# Nanobody design against a Blepharisma stoltei glutaredoxin domain-containing protein

The target is a glutaredoxin domain-containing protein from Blepharisma stoltei, or possibly one domain of it.

Target sequence: MGCYCSGEDRHSDFHGCVNPFVQVVNDQIKEYDVIIYSKSKDEKSFEAKNLLRKYSIAFEYFELDKLNDDNQVHCVLVELTEKRHPPYIFINGKFWGGIVELQKGLESGEIKALLA

Starting nanobody, numbered sequentially along the chain: EVQLVESGGGLVQPGGSLRLSCAASGFTFSNAHMAWFRQAPGKEREGVSGIVIKFGMTYYADSVKGRFTISSDNAKNTVYLQMNSLRPEDTAVYYCARADGRGGGDLIEEYFEYWGKGTLVTVSS

Folding the sequences together gives this model.
């Protein structure tokens, strides 16, 4: 019997429990140089995508609210990052943060250097 | 020579079911991002459902979620769209499409470079 995450902010003891999407998320993070997990009606998610477009950075994204996964991908992201709300931005297989961290990394040139 | 061939369209009554197939060739199917789009007469083409085959992840437009199911058979290089509880507003030409390289999660038509010829679905009482 697999783990089940109920809601995006519930405390969970998932240690020793297998969410079927843990491997999927880990594989996706490694597959794409830049990936955003977002929600279709979230202002910060929209701003993050636009910011990447302004810097001409290619990225992939998945809309958490459109996935047919009973919210399990979002649960994995909360557990992995300790961040409760989208966007979740990963760069070169590592969690970067949300919109604030994205903006700082773009302005400093660090993200562009990592992707070169 | 990427080829996408849709089949399974037809006339069906409201509340009925239909399964569309998209036979694919000319590319590595297991790495593909595939989708179904539809275009009703006089309307813009809109995204219906997509699947990222490598990860088995599926996603749907709000208007079809819970009624339509996208799936694939990797041995047959085929994508399916199971359409249940059909409504007159589902009447459209349905297209199979493939994104080349990175695609967006929003079923944005411009991310899809390869298209089938379409199969007509008519939902009429």
């Amino acid at each position: 019997m697999g783990c089940y995450c109920s809601g995006e902010d519930r405390h969970s003891d998932f240690h020793g429990c297998v969410n079927p999407f843990v491997q999927v998320v880990n594989d996706q993070i490694k597959e794409y140089d830049v990936i955003i997990y977002s929600k279709s009606k979230d202002e910060k998610s929209f701003e993050a995508k636009n910011l990447l477009r302004k810097y001409s950075i290619a990225f992939e994204y998945f809309e958490l609210d459109k996935l047919n996964d009973d919210n399990q991908v979002h649960c994995v992201l909360v557990e992995l990052t300790e961040k409760r709300h989208p966007p979740y931005i990963f760069i070169n297989g590592k969690f970067w943060g949300g919109i604030v961290e994205l903006q700082k990394g773009l302005e400093s040139g660090e993200i562009k250097a990592l992707l070169a | 020579e990427v080829q996408l061939v849709e089949s399974g369209g037809g006339l069906v009554q409201p509340g009925g079911s239909l399964r569309l197939s998209c036979a694919a060739s000319g590319f590595t199917f297991s790495n593909a991002h595939m989708a179904w789009f539809r275009q009703a007469p006089g309307k813009e083409r809109e995204g219906v459902s997509g699947i990222v085959i490598k990860f088995g992840m599926t996603y749907y437009a709000d208007s079809v979620k819970g009624r339509f199911t996208i799936s694939s058979d990797n041995a047959k290089n085929t994508v399916y769209l199971q359409m249940n509880s059909l409504r007159p507003e589902d009447t459209a030409v349905y297209y199979c499409a493939r994104a080349d390289g990175r695609g967006g999660g929003d079923l944005i038509e411009e991310y899809f470079e390869y298209w089938g010829k379409g199969t007509l679905v008519t939902v009429s009482s």

All structures and binding effects described here are computed, not measured.

## 1. Met57 to Phe

The binder's Met57, in CDR2, packs against target Val24, Gln28, Phe62 and Leu67. The predictions suggest that the Phe variant binds less strongly than the starting design, which remains the running best. No reliable pose emerges. One possible reason is that flexible methionine adapts to this mostly hydrophobic patch better than a rigid ring can.

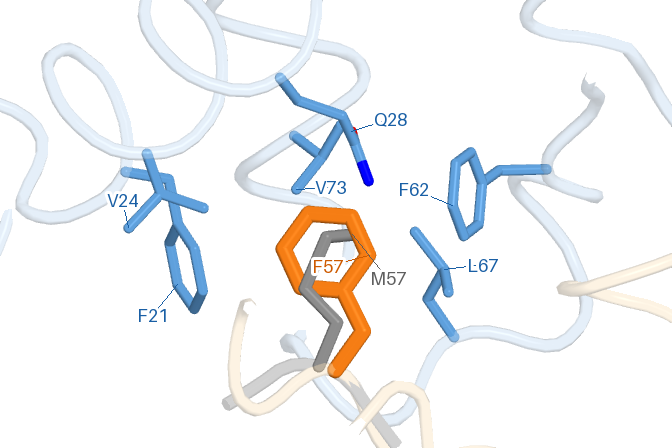
Met57 to Phe near target Val24, Gln28, Phe62 and Leu67, with the old side chain gray, the new one orange and target residues blue. In every panel, a dashed line is a polar contact in that particular model; the text follows the consensus of the predictions, so the two can differ.

## 2. Lys54 to Arg

The binder's Lys54, also in CDR2, forms a salt bridge with Glu31 on a target helix. Predicted binding is essentially unchanged with Arg, so Lys stays. Arginine keeps the positive charge, which may explain the tie, but the pose is too uncertain to show whether the bridge survives.

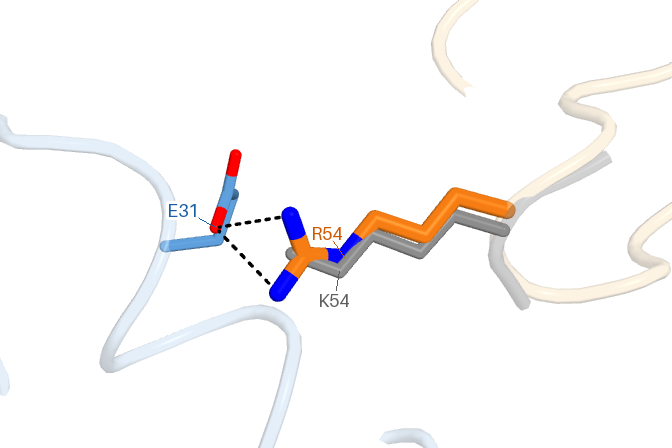
Lys54 to Arg beside target Glu31.

## 3. Phe55 to Trp and Asp106 to Ser

In CDR2, Phe55 rests against target Asp27, Gln28, Glu31 and Tyr32. In CDR3, Asp106 packs against and hydrogen-bonds to target Tyr61, and forms a salt bridge with Lys66 while lying near the like-charged Glu63.

Predicted binding after these substitutions is better than that of the running best, and both are carried forward. Trp55 keeps the packing and adds a hydrogen bond to target Tyr32, which a phenyl ring cannot make. Ser106 retains the Tyr61 contacts but has neither charge interaction. The binder's Met57 loses touch with target Val24 and Gln28. The new hydrogen bond may help, though this variant alone cannot separate the two substitutions.

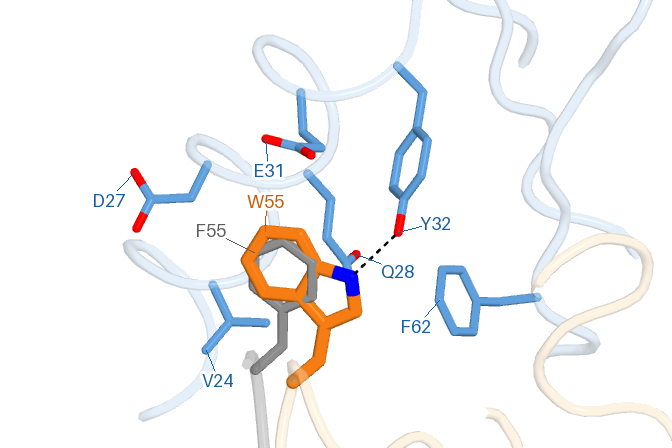
Phe55 to Trp among target Asp27, Gln28, Glu31 and Tyr32.

## 4. Gly105 to Ser

The binder's Gly105, in CDR3, only grazes the target strand at Tyr61, Phe62 and Glu63. Against the running best, the Ser variant ties on predicted affinity and is not kept. Ser105 packs against target Phe62 and hydrogen-bonds to the Glu63 backbone. There seems to be room for a side chain, but these contacts bring no clear gain.

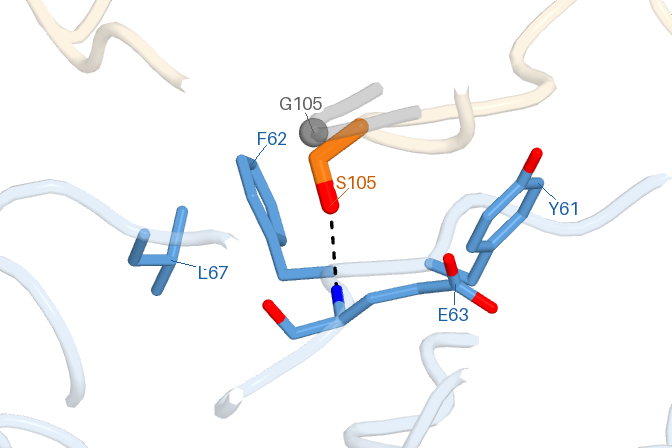
Gly105 to Ser alongside target Tyr61, Phe62 and Glu63.

## 5. Arg102 to Val and Tyr111 to Met

Both positions are in CDR3. Arg102 contacts target Ala58, while Tyr111 hydrogen-bonds to target Arg53 and packs against Tyr61.

With the two substitutions, the binder is predicted to bind more tightly, and this becomes the running best. Val102 now lies against Glu60 of the target strand, and Met111 only brushes target Tyr61. Smaller side chains may let CDR3 settle against the strand, but neither substitution can be credited individually.

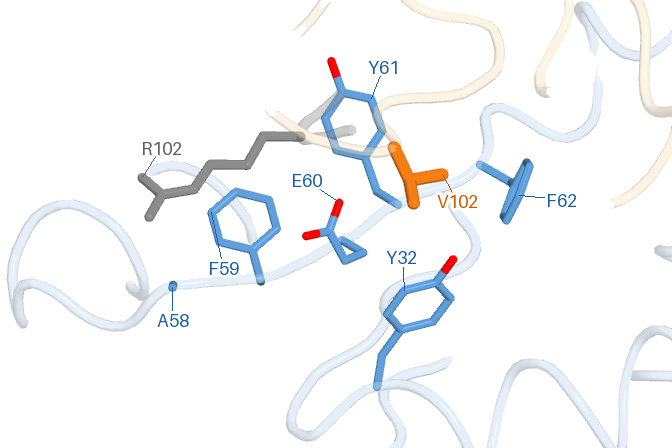
Arg102 to Val near target Tyr32, Ala58, Glu60 and Phe62.

## 6. Gly104 to Asn and Ser106 to Val

The binder's Gly104 shares a backbone hydrogen bond with target Tyr61. Ser106 hydrogen-bonds to that same tyrosine and packs against it and target Glu63.

It seems from the model that this variant binds less strongly than the running best, so it is dropped. Asn104 and Val106 both touch target Tyr61, but neither hydrogen-bonds to it. Losing either bond could account for the decline.

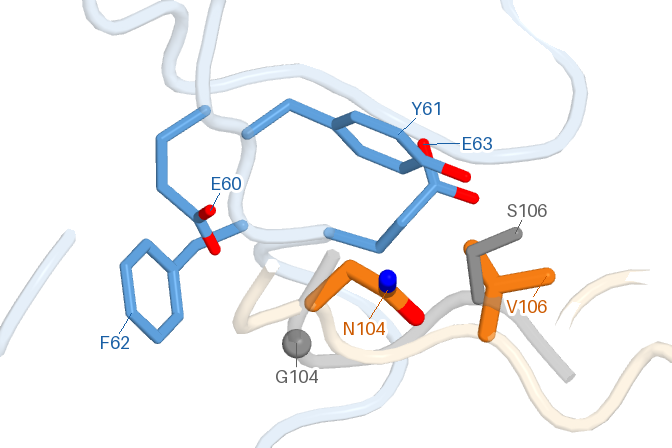
Gly104 to Asn and Ser106 to Val along target Glu60, Tyr61, Phe62 and Glu63.

## 7. Gly101 to Leu and Ser106 to Gln

In CDR3, Gly101 makes only slight contact with target Glu60, and Ser106 again starts with its Tyr61 hydrogen bond and its packing against Tyr61 and Glu63.

Predicted binding is impaired, and neither substitution is kept. Leu101 gains no real contact, whereas Gln106 keeps the serine's interactions and adds a hydrogen bond to target Glu63. The contacts do not explain the loss.

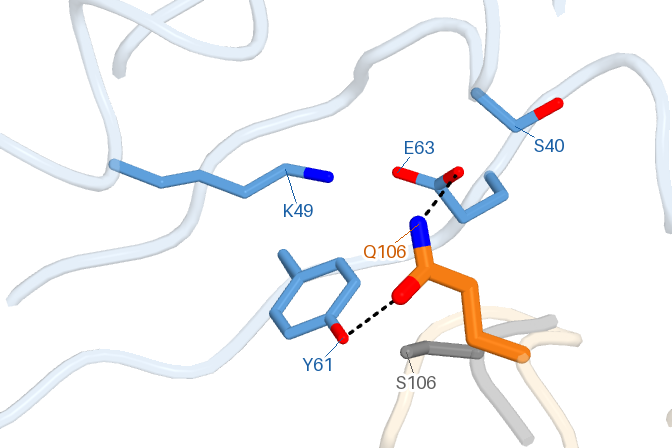
Ser106 to Gln near target Tyr61 and Glu63.

## 8. Ser106 to Asp

This substitution restores the binder's original residue, replacing the serine that sits against target Tyr61 and Glu63. Computed binding with Asp is better than that of the running best, so Asp106 is carried forward.

It hydrogen-bonds to and packs against target Tyr61, and the binder's Trp55 gains contact with target Phe62. A carboxylate may be a better partner for the tyrosine, even with the negative Glu63 nearby. The result also hints that Trp55 drove the gain in variant 3, although the rest of CDR3 has since changed.

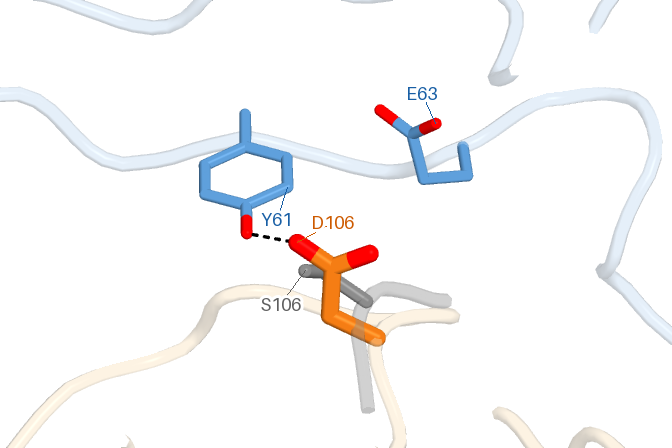
Ser106 to Asp beside target Tyr61 and Glu63.

## 9. Gly104 to Trp and Met111 to Leu

The binder's Gly104 now makes backbone hydrogen bonds with target Tyr61 and Glu63, and Met111 packs against Tyr61. Against the running best, this variant loses on predicted affinity and is set aside.

Trp104 keeps both backbone bonds, packs along target Glu60, Tyr61 and Phe62, and hydrogen-bonds to Glu60. However, Leu111 hardly reaches target Tyr61, the binder's Val52 and Trp55 lose target Phe62, and Val102 loses target Tyr32. The bulky ring may make its contacts at its neighbors' expense, though Leu111 could also be responsible.

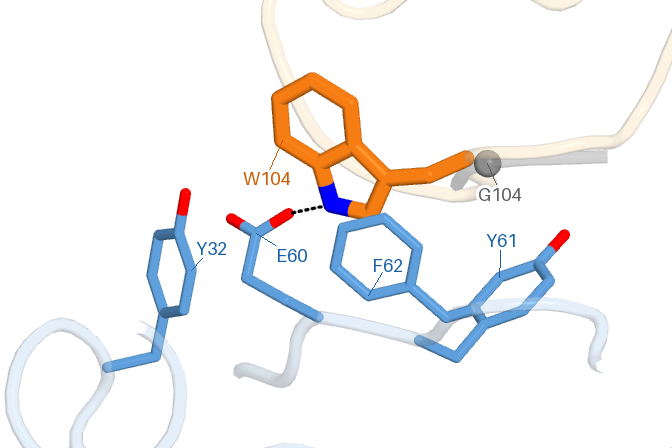
Gly104 to Trp near target Tyr32, Glu60, Tyr61 and Phe62.

## 10. Gly105 to Gln

In the running best, the binder's Gly105 is only in marginal contact with target Glu63 and Lys66. With Gln, the binder is expected to bind more tightly, and the substitution is kept.

Gln105 packs against target Phe62, Glu63 and Lys66 and hydrogen-bonds to the Glu63 backbone. The binder's Gly104 trades its two backbone-to-backbone bonds for one hydrogen bond to target Tyr61, and Trp55 loses target Phe62. Ser105 also bonded to the Glu63 backbone without a gain, so glutamine's longer reach and broader packing probably make the difference.

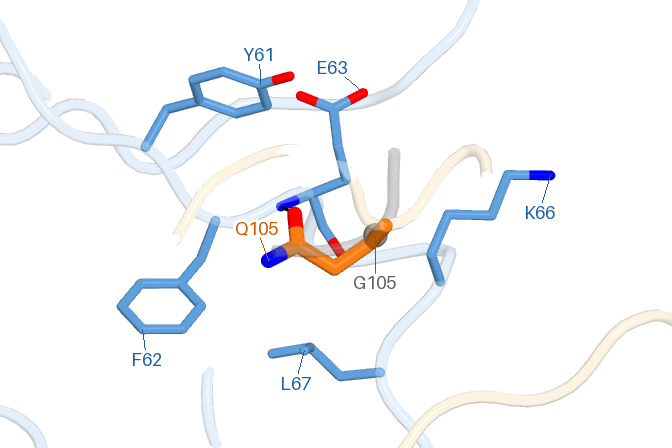
Gly105 to Gln among target Phe62, Glu63 and Lys66.

## 11. Gly103 to Val

The binder's Gly103 pairs with target Tyr61 through a backbone hydrogen bond. The modelled Val variant seems to bind far less strongly than the running best, and Gly stays.

Val103 loses that bond and scarcely meets the strand. The neighboring Val102 gives up its contacts with target Tyr32 and Glu60, shifting to Phe59 and Tyr61. The loop probably needs glycine's small size or backbone freedom to lie close to the strand here.

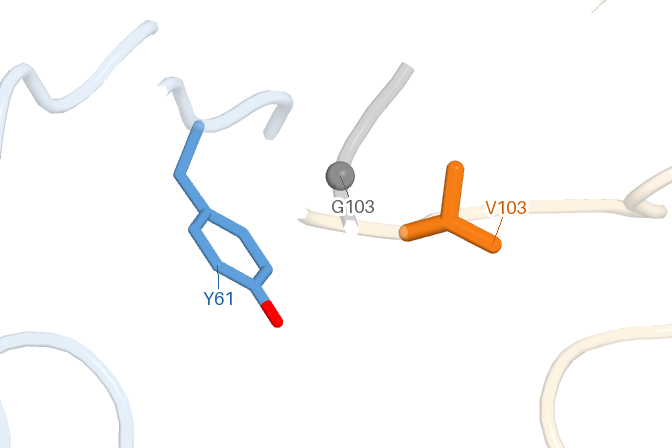
Gly103 to Val beside target Tyr61.

## 12. Val102 to Ile

The binder's Val102 packs against target Tyr32, Glu60 and Phe62, and its backbone hydrogen-bonds to Glu60. Binding-wise, the Ile variant is predicted to be about the same, so Val is retained. Ile102 makes the same contacts, and the binder's Trp55 regains target Phe62. The site appears to accept either branched hydrophobic residue without rewarding the extra carbon.

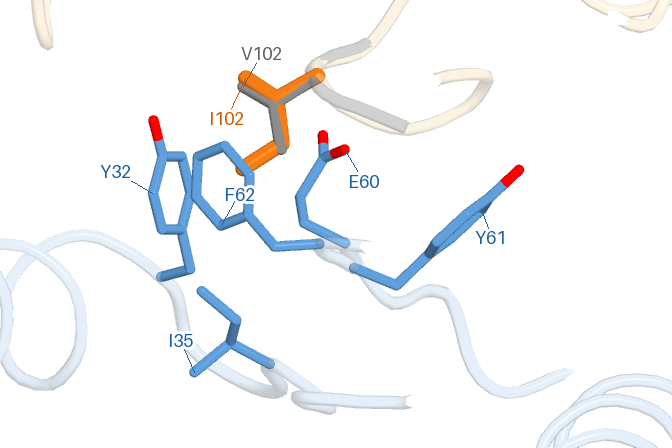
Val102 to Ile among target Tyr32, Glu60 and Phe62.

## 13. Tyr59 to Met and Gly104 to Ser

In CDR2, Tyr59 lightly touches target Lys66 and Asn68. In CDR3, the Gly104 backbone hydrogen-bonds to target Tyr61.

Predicted binding after these substitutions is far worse than that of the running best, and both are discarded. There is no trustworthy pose to explain why. Every replacement of Gly104 so far accompanies a loss, but always together with a second substitution, so Tyr59 may matter too.

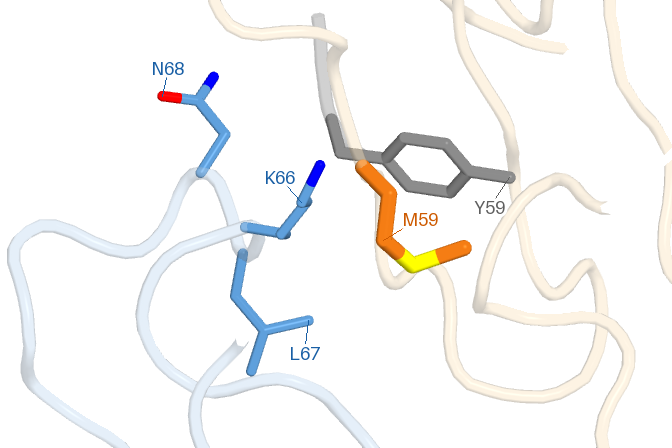
Tyr59 to Met near target Lys66, Leu67 and Asn68.

## 14. Gly101 to Thr and Val102 to Ile

The binder's Gly101 skims target Glu60, while Val102 sits against Tyr32, Glu60 and Phe62. Against the running best, this variant ties on computed affinity and is not adopted.

Thr101 packs against target Glu60, and Ile102 preserves the valine's contacts. The binder's Gln105 also gains a hydrogen bond to the target's Tyr61 backbone. Since Ile102 alone is neutral, Thr101 appears tolerated but adds little.

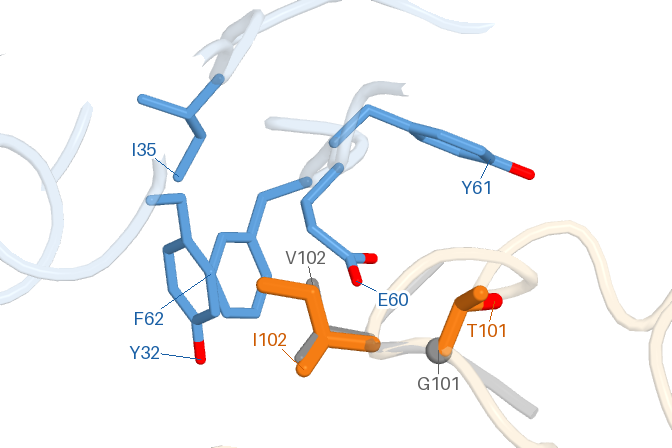
Gly101 to Thr and Val102 to Ile near target Tyr32, Glu60 and Phe62.

## 15. Val102 to Ile and Gly103 to Val

The binder's Val102 contacts target Tyr32, Glu60 and Phe62, and Gly103 makes its backbone bond with target Tyr61. With both replaced, the binder is predicted to bind far less tightly, and the running best stands.

Ile102 keeps only its packing against target Glu60, and Val103 loses the backbone bond. The binder's Gln105 and Met111 also lose their packing against target Glu63 and Tyr61, respectively. The single substitutions point to Val103 as the cause, since it alone gives a large loss and Ile102 alone does not.

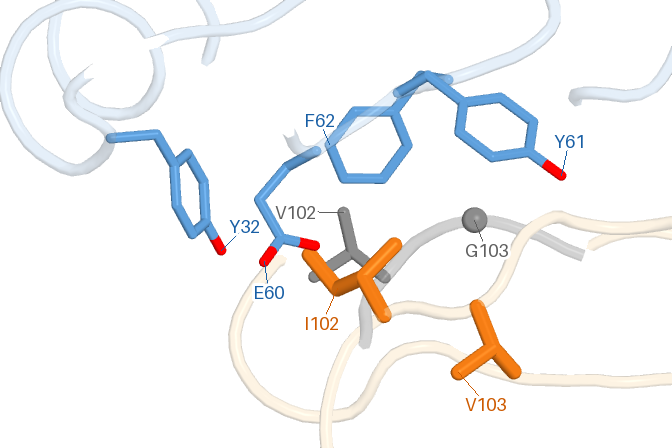
Val102 to Ile and Gly103 to Val near target Tyr32, Glu60, Tyr61 and Phe62.

## Final design

The overall best is variant 10, which carries Phe55 to Trp, Arg102 to Val, Gly105 to Gln and Tyr111 to Met. It is predicted to bind far better than the starting design, with a confidently modelled interface.

Final sequence: EVQLVESGGGLVQPGGSLRLSCAASGFTFSNAHMAWFRQAPGKEREGVSGIVIKWGMTYYADSVKGRFTISSDNAKNTVYLQMNSLRPEDTAVYYCARADGVGGQDLIEEMFEYWGKGTLVTVSS

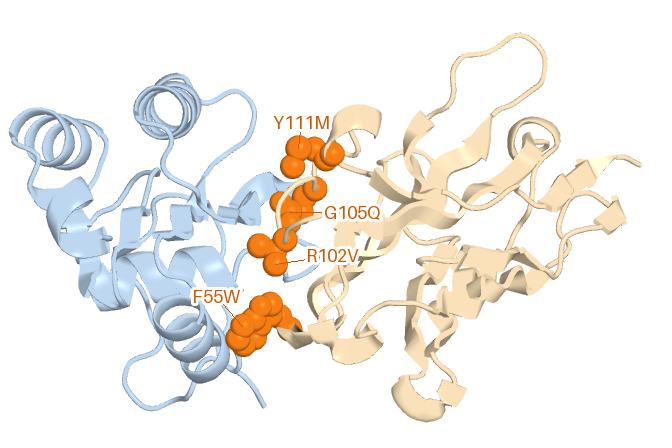
The final complex, with the target pale blue, the binder pale orange and side chains that differ from the start as orange spheres.

## What the target wants from a binder

In CDR2, the predictions favor Trp55 against the target helix, with a hydrogen bond to target Tyr32, and flexible Met57 against target Phe21, Gln28, Phe62 and Leu67. Position 54 offers a positive charge to target Glu31, with no advantage for Arg over Lys. The binder's Val52 packing against target Phe62 and the Thr58 backbone bond to target Asn68 are also present, but untested.

In CDR3, they favor a loop lying close along the target strand from Glu60 to Glu63. That means Val or Ile at 102, Gly at 103 and probably 104, and the long, polar Gln at 105. Asp is preferred to Ser at 106, and Met111 packs against target Tyr61, though its own contribution is not isolated.

The clearest things to avoid are Val at 103 and Phe at 57. Added local contacts also deserve caution when they come at the cost of backbone hydrogen bonds or of neighboring residues' packing against target Tyr32 and Phe62.